A minibinder for a Chromatiaceae response regulator

A glutamate projects from one helix of the target, a negative charge beside a run of leucines, alanines and valine. This helix and a neighboring loop form most of the site considered here. The target is a Chromatiaceae response regulator containing a CheY-like receiver domain and an HTH DNA-binding domain, and the binder is a helical protein of 88 residues. Every statement about binding comes from a prediction, with structures and outcomes alike computed rather than measured.

Target sequence: MPDRLDRFRISPIRVLIAEDEALLRTAVAELLPQVAGSVVKVVSTCATRSQMLRDTRHLRPDVVLVDLRMPDRDGLLCTLGGAETIAALQRQWTEVRVICLSVHAEPDLVRACLDAGAAGYLGKGVLPEELWRAVRSVALGGRYVEPMLQARLDMHIAGAEAEVRSQLLAGRRGDVLRLLLEGHSPAEIAATLPITKKYVDKKIAEIKALLGVDTTIRIYRLCRELGLVDD

Starting binder: MSRFERVFREAREGLVGYARMAENPKSPEEAEKAKRIYNSLFQAMNALKALPPEGKEAERRFEKLLSVFKELVRKYGTPEQRRRIERI

Structure prediction before any mutation:
């Protein structure tokens, strides 16, 4: 009778670690399999962007842990931002999931990396259990941002929106905007406040600049999205 | 050489550098370098804790190294670093 070797084992999550600092690279490579057990295998460690790309092509890992400030190759400092490193991986291998490792917690950088296609973002001082949780979640198709970084990002986004709202509503610009949103023409606004039409047109230009738009109809649309228009 | 001994040696060397730069940073660049070394040491200590030591002597050497690291972080670290070091 032939042996039946029905192996329904799920293959381990294959992880590539790209980090130029030797102690951190070695420590993470040893730590991750200890926390995750046989569910994870570190298939490569790399110190440069060029080696990371080469090994990704050859090995096709499930997850890449990547340092945002890694040199392009031995002896050369990478001048490209972290988002461009992620884009390079995603341009060639959309199925490879990318987790950023960084000392930087600036919300604009975190957002740029996520927008470039990173599935996760962690501080280099992340707790071991969070590192494993991130790898597991990302390998299953999810996203993972370290909770403190996610909270800071959320507050930053809310604060930026509040600042734009405050600037839109300030002083005479706010007076002009309110009447514009009520459907008044620039000439009618000038008569109502009263001020010169030239000054109204100046304030409308300022509103367009604050919103990053070039037409009055787009002013109305964006102000609705910012909650300045009741429906 | 075992994985434990390799990580231990590198961590000890990093700890000497961290001690100097954390205690008396000579520039903002040196203070920033201390932050990077801290992260490497933090992960190295967690790795050493997870790796089986090769006997009681190795275990004692690790505990002494970790104790020195914790003391330095308690004295010179940020509030966040101090909180995380207690999780090791």
């Amino acid at each position: 009778m032939p042996d039946r070797l029905d192996r329904f084992r799920i293959s381990p999550i294959r992880v590539l670690i790209a980090e130029d600092e030797a102690l951190l690279r070695t420590a993470v490579a040893e730590l991750l399999p200890q926390v995750a057990g046989s569910v994870v295998k570190v298939v490569s460690t790399c110190a440069t962007r060029s080696q990371m790309l080469r090994d990704t092509r050859h090995l096709r890992p499930d997850v890449v842990l990547v340092d945002l400030r890694m040199p392009d190759r031995d002896g050369l400092l990478c001048t490209l931002g972290g988002a461009e490193t992620i884009a390079a991986l995603q341009r060639q291998w959309t199925e490879v999931r990318v987790i950023c490792l960084s000392v930087h917690a600036e919300p604009d950088l975190v957002r740029a990396c996520l927008d470039a296609g990173a599935a996760g973002y962690l501080g280099k001082g992340v707790l071991p259990e969070e590192l494993w949780r991130a790898v597991r979640s990302v390998a299953l198709g999810g996203r993972y941002v370290e909770p403190m970084l996610q909270a800071r990002l959320d507050m930053h986004i809310a604060g930026a929106e509040a600042e734009v709202r405050s600037q839109l509503l300030a002083g005479r610009r706010g007076d002009v905007l309110r009447l514009l949103l009520e459907g008044h023409s620039p000439a009618e606004i000038a008569a109502t406040l009263p001020i010169t039409k030239k000054y109204v047109d100046k304030k409308i230009a300022e509103i367009k600049a604050l919103l990053g738009v070039d037409t009055t109809i787009r002013i109305y649309r964006l102000c609705r999205e910012l909650g300045l228009v009741d429906d | 050489m075992s994985r434990f001994e390799r990580v231990f040696r590198e961590a000890r060397e990093g700890l000497v550098g961290y001690a100097r730069m954390a205690e008396n940073p000579k520039s903002p660049e040196e203070a920033e370098k201390a932050k990077r070394i801290y992260n490497s040491l933090f992960q190295a200590m967690n790795a050493l804790k997870a790796l089986p030591p090769e006997g009681k002597e190795a275990e004692r050497r690790f505990e002494k190294l970790l104790s020195v690291f914790k003391e330095l972080v308690r004295k010179y670290g940020t509030p966040e670093q101090r909180r995380r070091i207690e999780r090791i």

In the starting model, binder helix 2 lies across target residues E21 to Q34 and the stretch from K124 to P128. Helix 1 brings R3 and R6 to the projecting glutamate, E30, while helix 4 reaches the region around target L127. Each variant is compared with the parent, meaning the best design up to that point.

The first variant combines R3->E and E10->D in helix 1. R3 forms a salt bridge with target E30, while E10 only grazes target A22, L23 and T26. The pair is expected to hurt. E3 places a negative charge beside E30, and binder A47 loses contact with target L31. Turning attraction into repulsion is the likely cause, although neither mutation is tested alone.

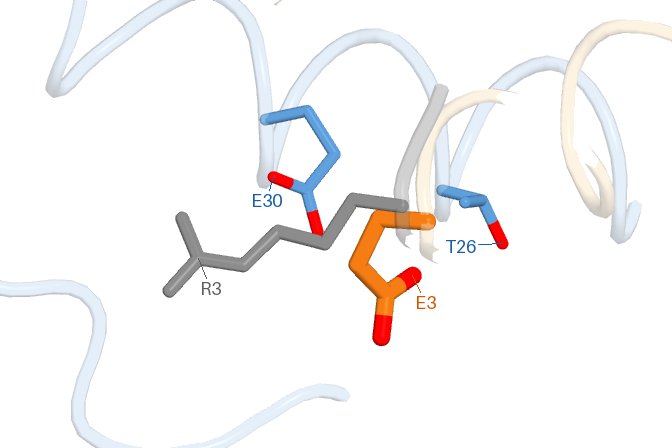
R3->E beside target T26 and E30, with the old side chain in gray, the new one in orange and target residues in blue. In every panel, a dashed line is a polar contact in that particular model; the discussion ignores those that don't recur across predictions.

E5->G removes a helix 1 side chain that has no lasting contact with the target. The prediction is essentially unchanged, and the parent is kept. G5 makes no steady contact either, and the flexibility that glycine brings to a helix appears tolerable here.

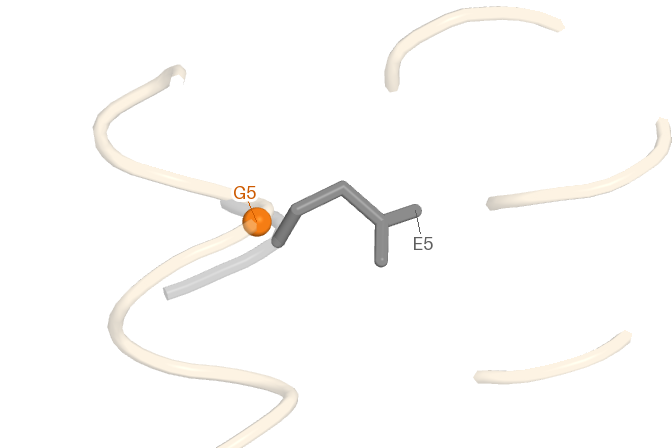
E5->G, with no target residue near enough to be drawn.

In helix 2, N39->Y replaces an asparagine that rests against target K124 and hydrogen-bonds to the backbone of G125. This mutation is expected to help, and the variant becomes the parent. Y39 gives up the hydrogen bond but lies against target V103, K124 and G125. The broader surface covered by its ring probably outweighs the lost bond.

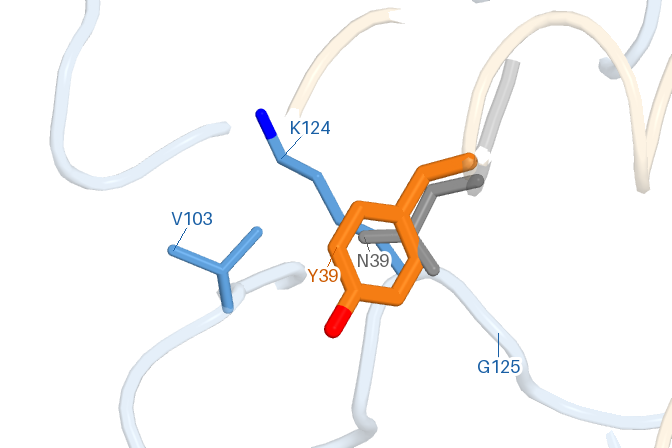
N39->Y with target V103, K124 and G125.

The next variant pairs V7->K with Y39->A. Binder V7 leans on target E30, and Y39 covers the patch just described. Together they are expected to hurt badly. K7 hydrogen-bonds to target T26 and still touches E30, but A39 reaches only K124, and several contacts shift elsewhere. Losing the ring is a plausible cost, though the lysine may share the blame.

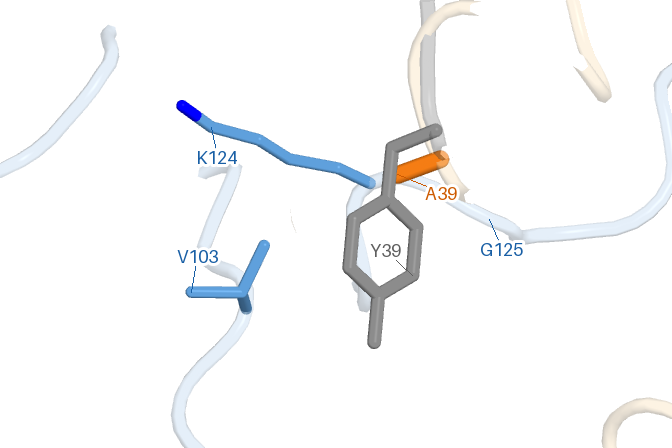
Y39->A with target V103, K124 and G125.

V7->Q changes only the valine that sits against target E30. It is expected to hurt greatly. Q7 merely brushes target L23, T26, A27 and E30, binder Q43 loses target V28, and the salt bridge from binder R87 to target E129 disappears. Both long polar replacements occur in poor variants, suggesting that compact valine helps seat helix 1.

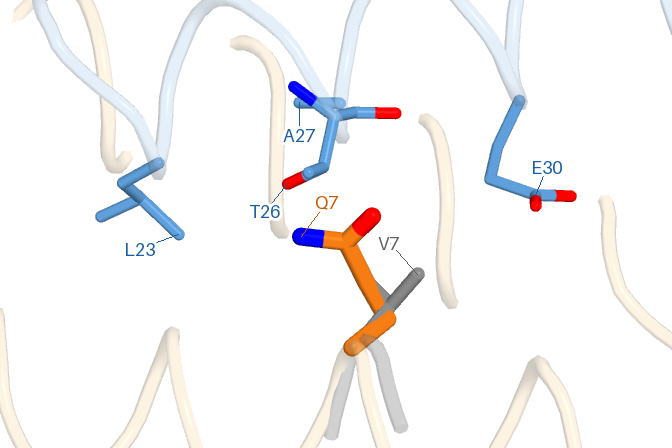
V7->Q among target L23, T26, A27 and E30.

E10->M and I85->V come together. Binder E10 skims target L23 and T26, whereas I85 in helix 4 has no stable target contact. The combination is expected to help, and both mutations join Y39 in the parent. M10 settles against target A22, L23 and T26, and at target L127 binder R84 gains packing as R87 loses it. Methionine plausibly suits its largely nonpolar patch better than a carboxylate does. V85 stays out of the interface, but an indirect contribution cannot be excluded.

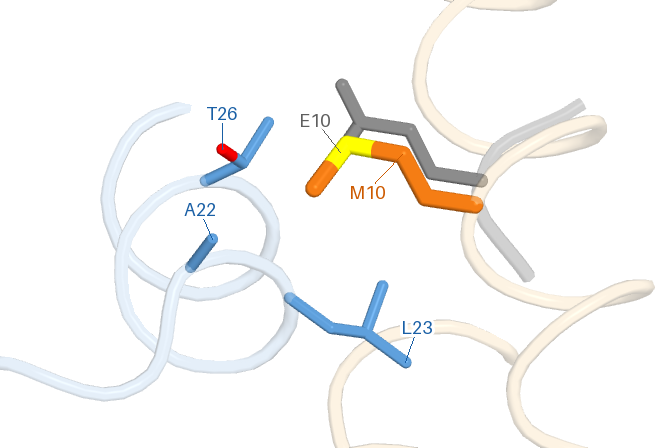
E10->M with target A22, L23 and T26.

Y39->W and A47->Q enlarge two helix 2 residues, the tyrosine on target V103, K124 and G125 and the alanine on target A27 and L31. The pair is expected to hurt severely. The binder cannot be placed reliably, so no new contacts can be described. Glutamine may crowd a spot where the helices approach closely, but its effect is not separated from that of tryptophan.

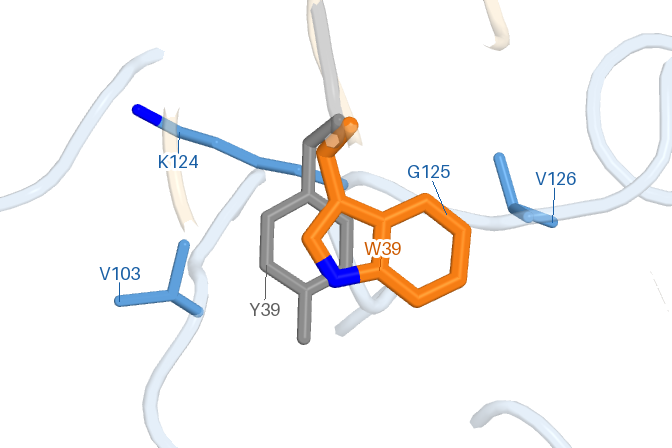
Y39->W laid onto the parent's pose, with target V103, K124, G125 and V126.

Another variant carries F42->M and R87->K. Binder F42 lies against target G125, and R87 has only a glancing contact with L127. These changes are expected to hurt. M42 scarcely reaches G125, K87 remains marginal, and binder R84 loses its packing on L127. A flat ring may cover the glycine backbone better than a flexible chain, although the mutations are not tested separately.

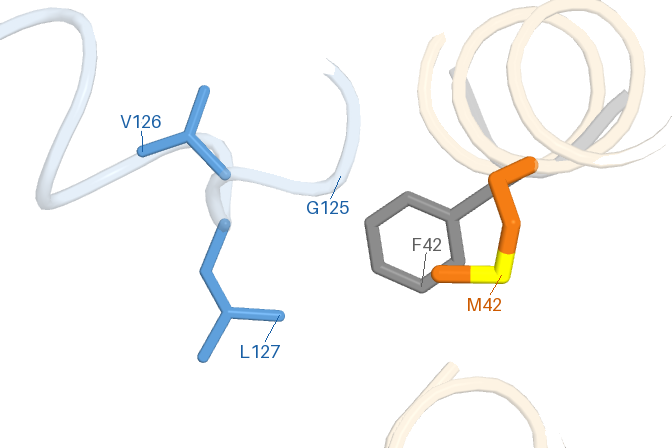
F42->M beside target G125, V126 and L127.

S40->A is combined with L51->Q. Binder S40 hydrogen-bonds to target E21 and touches L23 and L24, while L51, in a binder loop, contacts target E30 and Q34. The pairing is expected to hurt. A40 keeps the leucine contacts without the hydrogen bond, and Q51 retains only Q34. Either loss could account for the result.

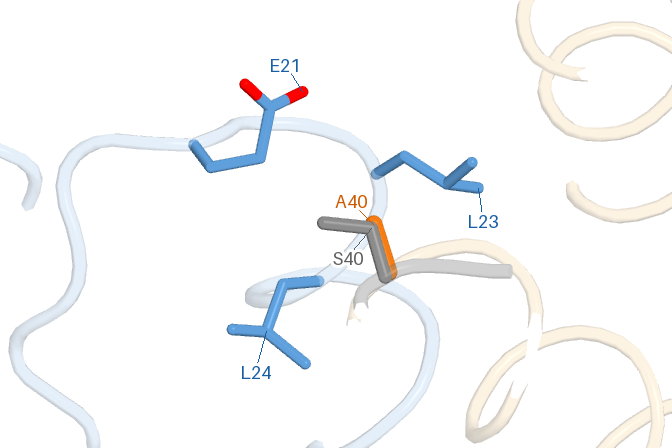
S40->A with target E21, L23 and L24.

Q43->E alters the middle of helix 2, where glutamine contacts target L24 and V28 and hydrogen-bonds to the backbones of K124 and V126. The mutation is expected to hurt by a wide margin. E43 keeps L24 and the V126 bond but loses V28 and the K124 bond. Glutamate has nearly the same shape, so the likely problems are the missing amide donor and a charge in partly nonpolar surroundings.

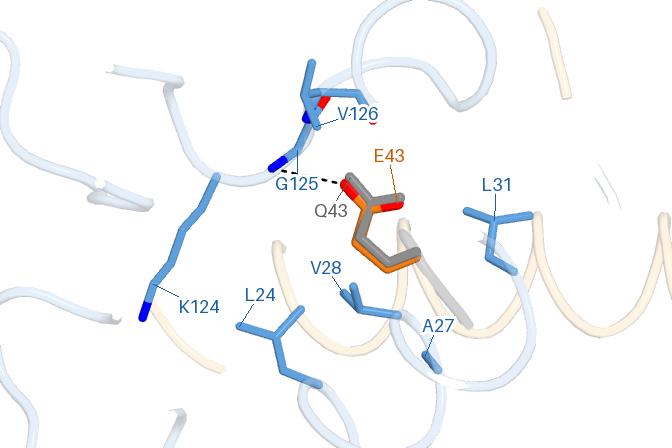
Q43->E among target L24, A27, V28, L31, K124, G125 and V126.

R6->P replaces the second arginine that forms a salt bridge with target E30. It is expected to hurt sharply. P6 has no persistent target contact. Besides removing the charge pair, proline may distort helix 1, since it lacks the backbone hydrogen that helical bonding requires.

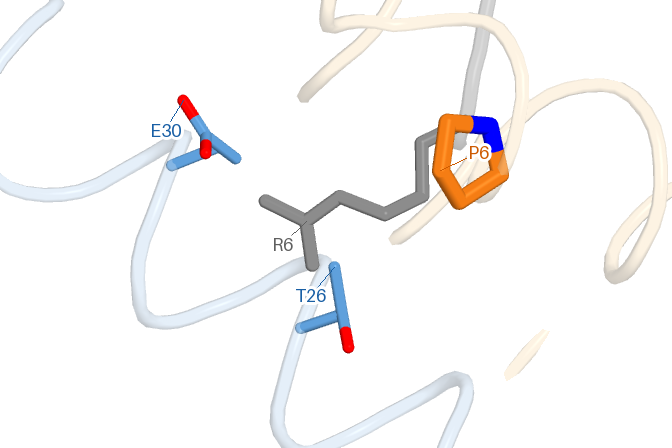
R6->P near target T26 and E30.

N46->D changes a helix 2 asparagine that touches target L31 and P128. This exchange is expected to hurt heavily. D46 keeps both neighbors, although binder Q43 loses target V28 and binder R84 loses its packing on L127. The local contacts do not explain so large an effect, but stripping water from a carboxylate between nonpolar residues could.

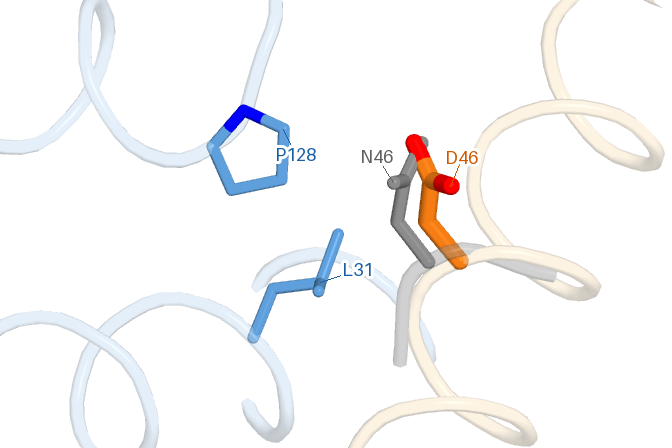
N46->D with target L31 and P128.

Q43->I and A50->H modify the glutamine that bridges the target's helix and loop, and an alanine that touches target Q34. In combination they are expected to hurt. I43 contacts target L24, A27 and V28 but forms no backbone hydrogen bonds, while H50 spreads over L31, Q34, V35 and P128. The added packing may fail to repay the lost bonds, or histidine may fit awkwardly.

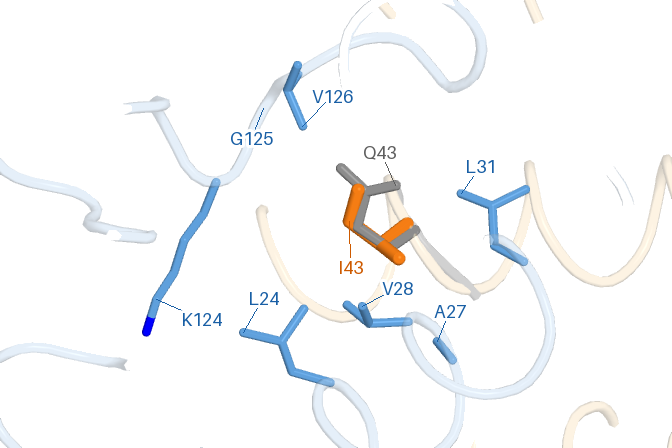
Q43->I among target L24, A27, V28, L31, K124, G125 and V126.

R36->M and R87->M replace two binder arginines, the first lying against the like-charged target R69 and the second grazing L127. The pair is expected neither to help nor to hurt, and is not adopted. M36 contacts target V103 and M87 rests on L127. Relieving the apparent repulsion brings no net gain, perhaps because water already screens these charges.

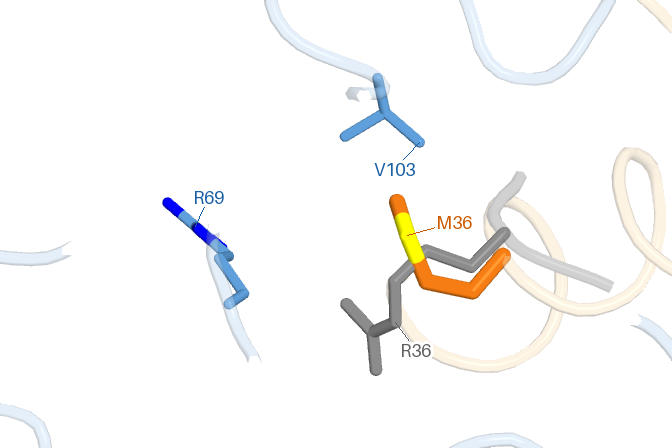
R36->M with target R69 and V103.

N46->T puts a branched side chain in place of the asparagine between target L31 and P128. It is expected to hurt. T46 keeps P128 but loses L31, and binder F42 takes over from R84 in packing on target L127. Threonine carries no charge, so its drawback is more probably its shape and shorter reach.

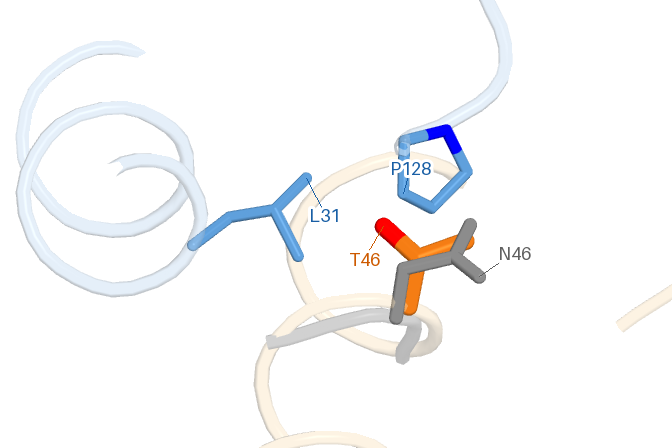
N46->T with target L31 and P128.

Y39->W now appears alone, replacing the tyrosine on target V103, K124 and G125. The mutation is expected to hurt. W39 touches the same residues, but binder Q43 loses target V28 and binder R84 its packing on L127, so the larger ring may nudge the binder out of position. The effect is milder than with A47->Q included, which suggests that the glutamine adds to the damage in that earlier pair.

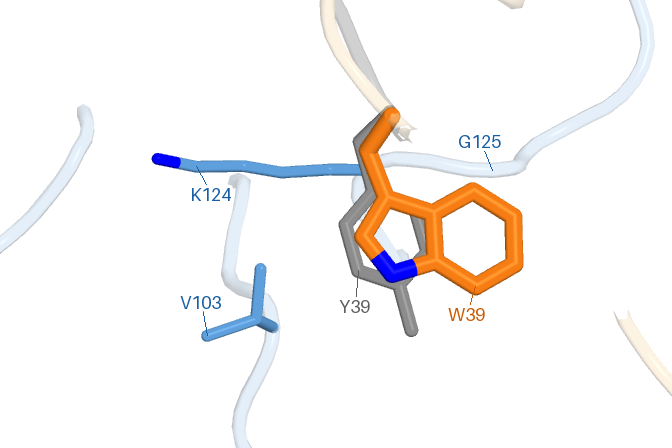
Y39->W with target V103, K124 and G125.

Q43->M and N46->F make two helix 2 amides hydrophobic. Q43 links target L24 and V28 to the loop backbone, and N46 touches target L31 and P128. Predicted binding stays about level, and the parent is retained. M43 contacts target L24, A27, V28 and L31, while F46 covers L31, L127 and P128. Their joint packing apparently offsets the lost hydrogen bonds. Binder R84 again loses its packing on L127, so that recurring loss is unlikely to explain the poorer variants by itself.

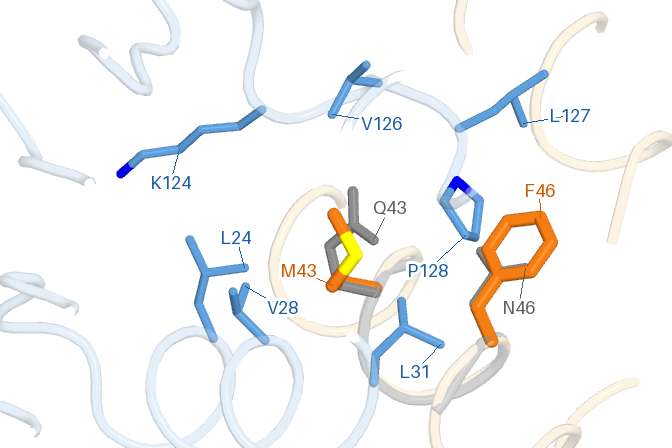
Q43->M and N46->F with target L24, V28, L31, K124, V126, L127 and P128.

The best design overall carries E10->M, N39->Y and I85->V. It is predicted to bind far better than the starting design, and its interface is modelled with confidence.

Final binder: MSRFERVFRMAREGLVGYARMAENPKSPEEAEKAKRIYYSLFQAMNALKALPPEGKEAERRFEKLLSVFKELVRKYGTPEQRRRVERI

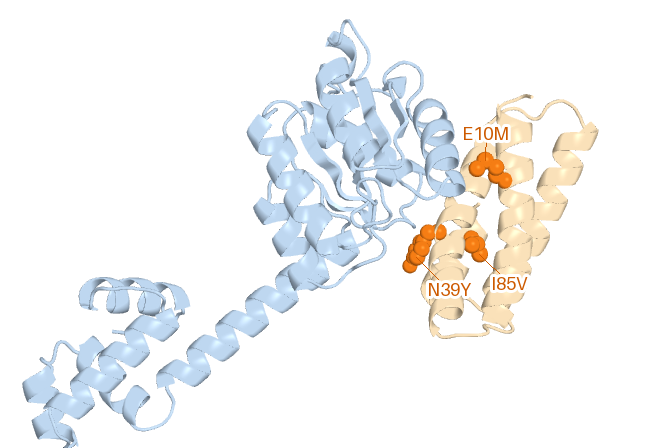
The final complex, with the target in pale blue, the binder in pale orange and side chains that differ from the start as orange spheres.

Against this target, the predictions favor a binder that engages both the helix bearing E30 and the loop around G125. On binder helix 1, they favor arginines at positions 3 and 6 to pair with target E30, a compact valine at 7, and probably methionine at 10 to cover target A22, L23 and T26.

Helix 2 carries most of the modelled interface. Tyrosine is the preferred residue among those tried at 39, where it covers target V103, K124 and G125. Positions 43 and 46 do well with neutral amides, Q43 bonding to the loop backbone and N46 spanning target L31 and P128, although methionine and phenylalanine together serve about equally. Evidence from paired mutations also supports keeping an aromatic ring at 42, a hydroxyl at 40 for target E21, and a small residue at 47. On helix 4, R84 bonds to target G125 and E146, but its importance is untested.

The predictions argue against acidic side chains at binder positions 43 and 46 or facing target E30 from position 3. They also disfavor proline at 6, long polar residues at 7, tryptophan at 39 and threonine at 46.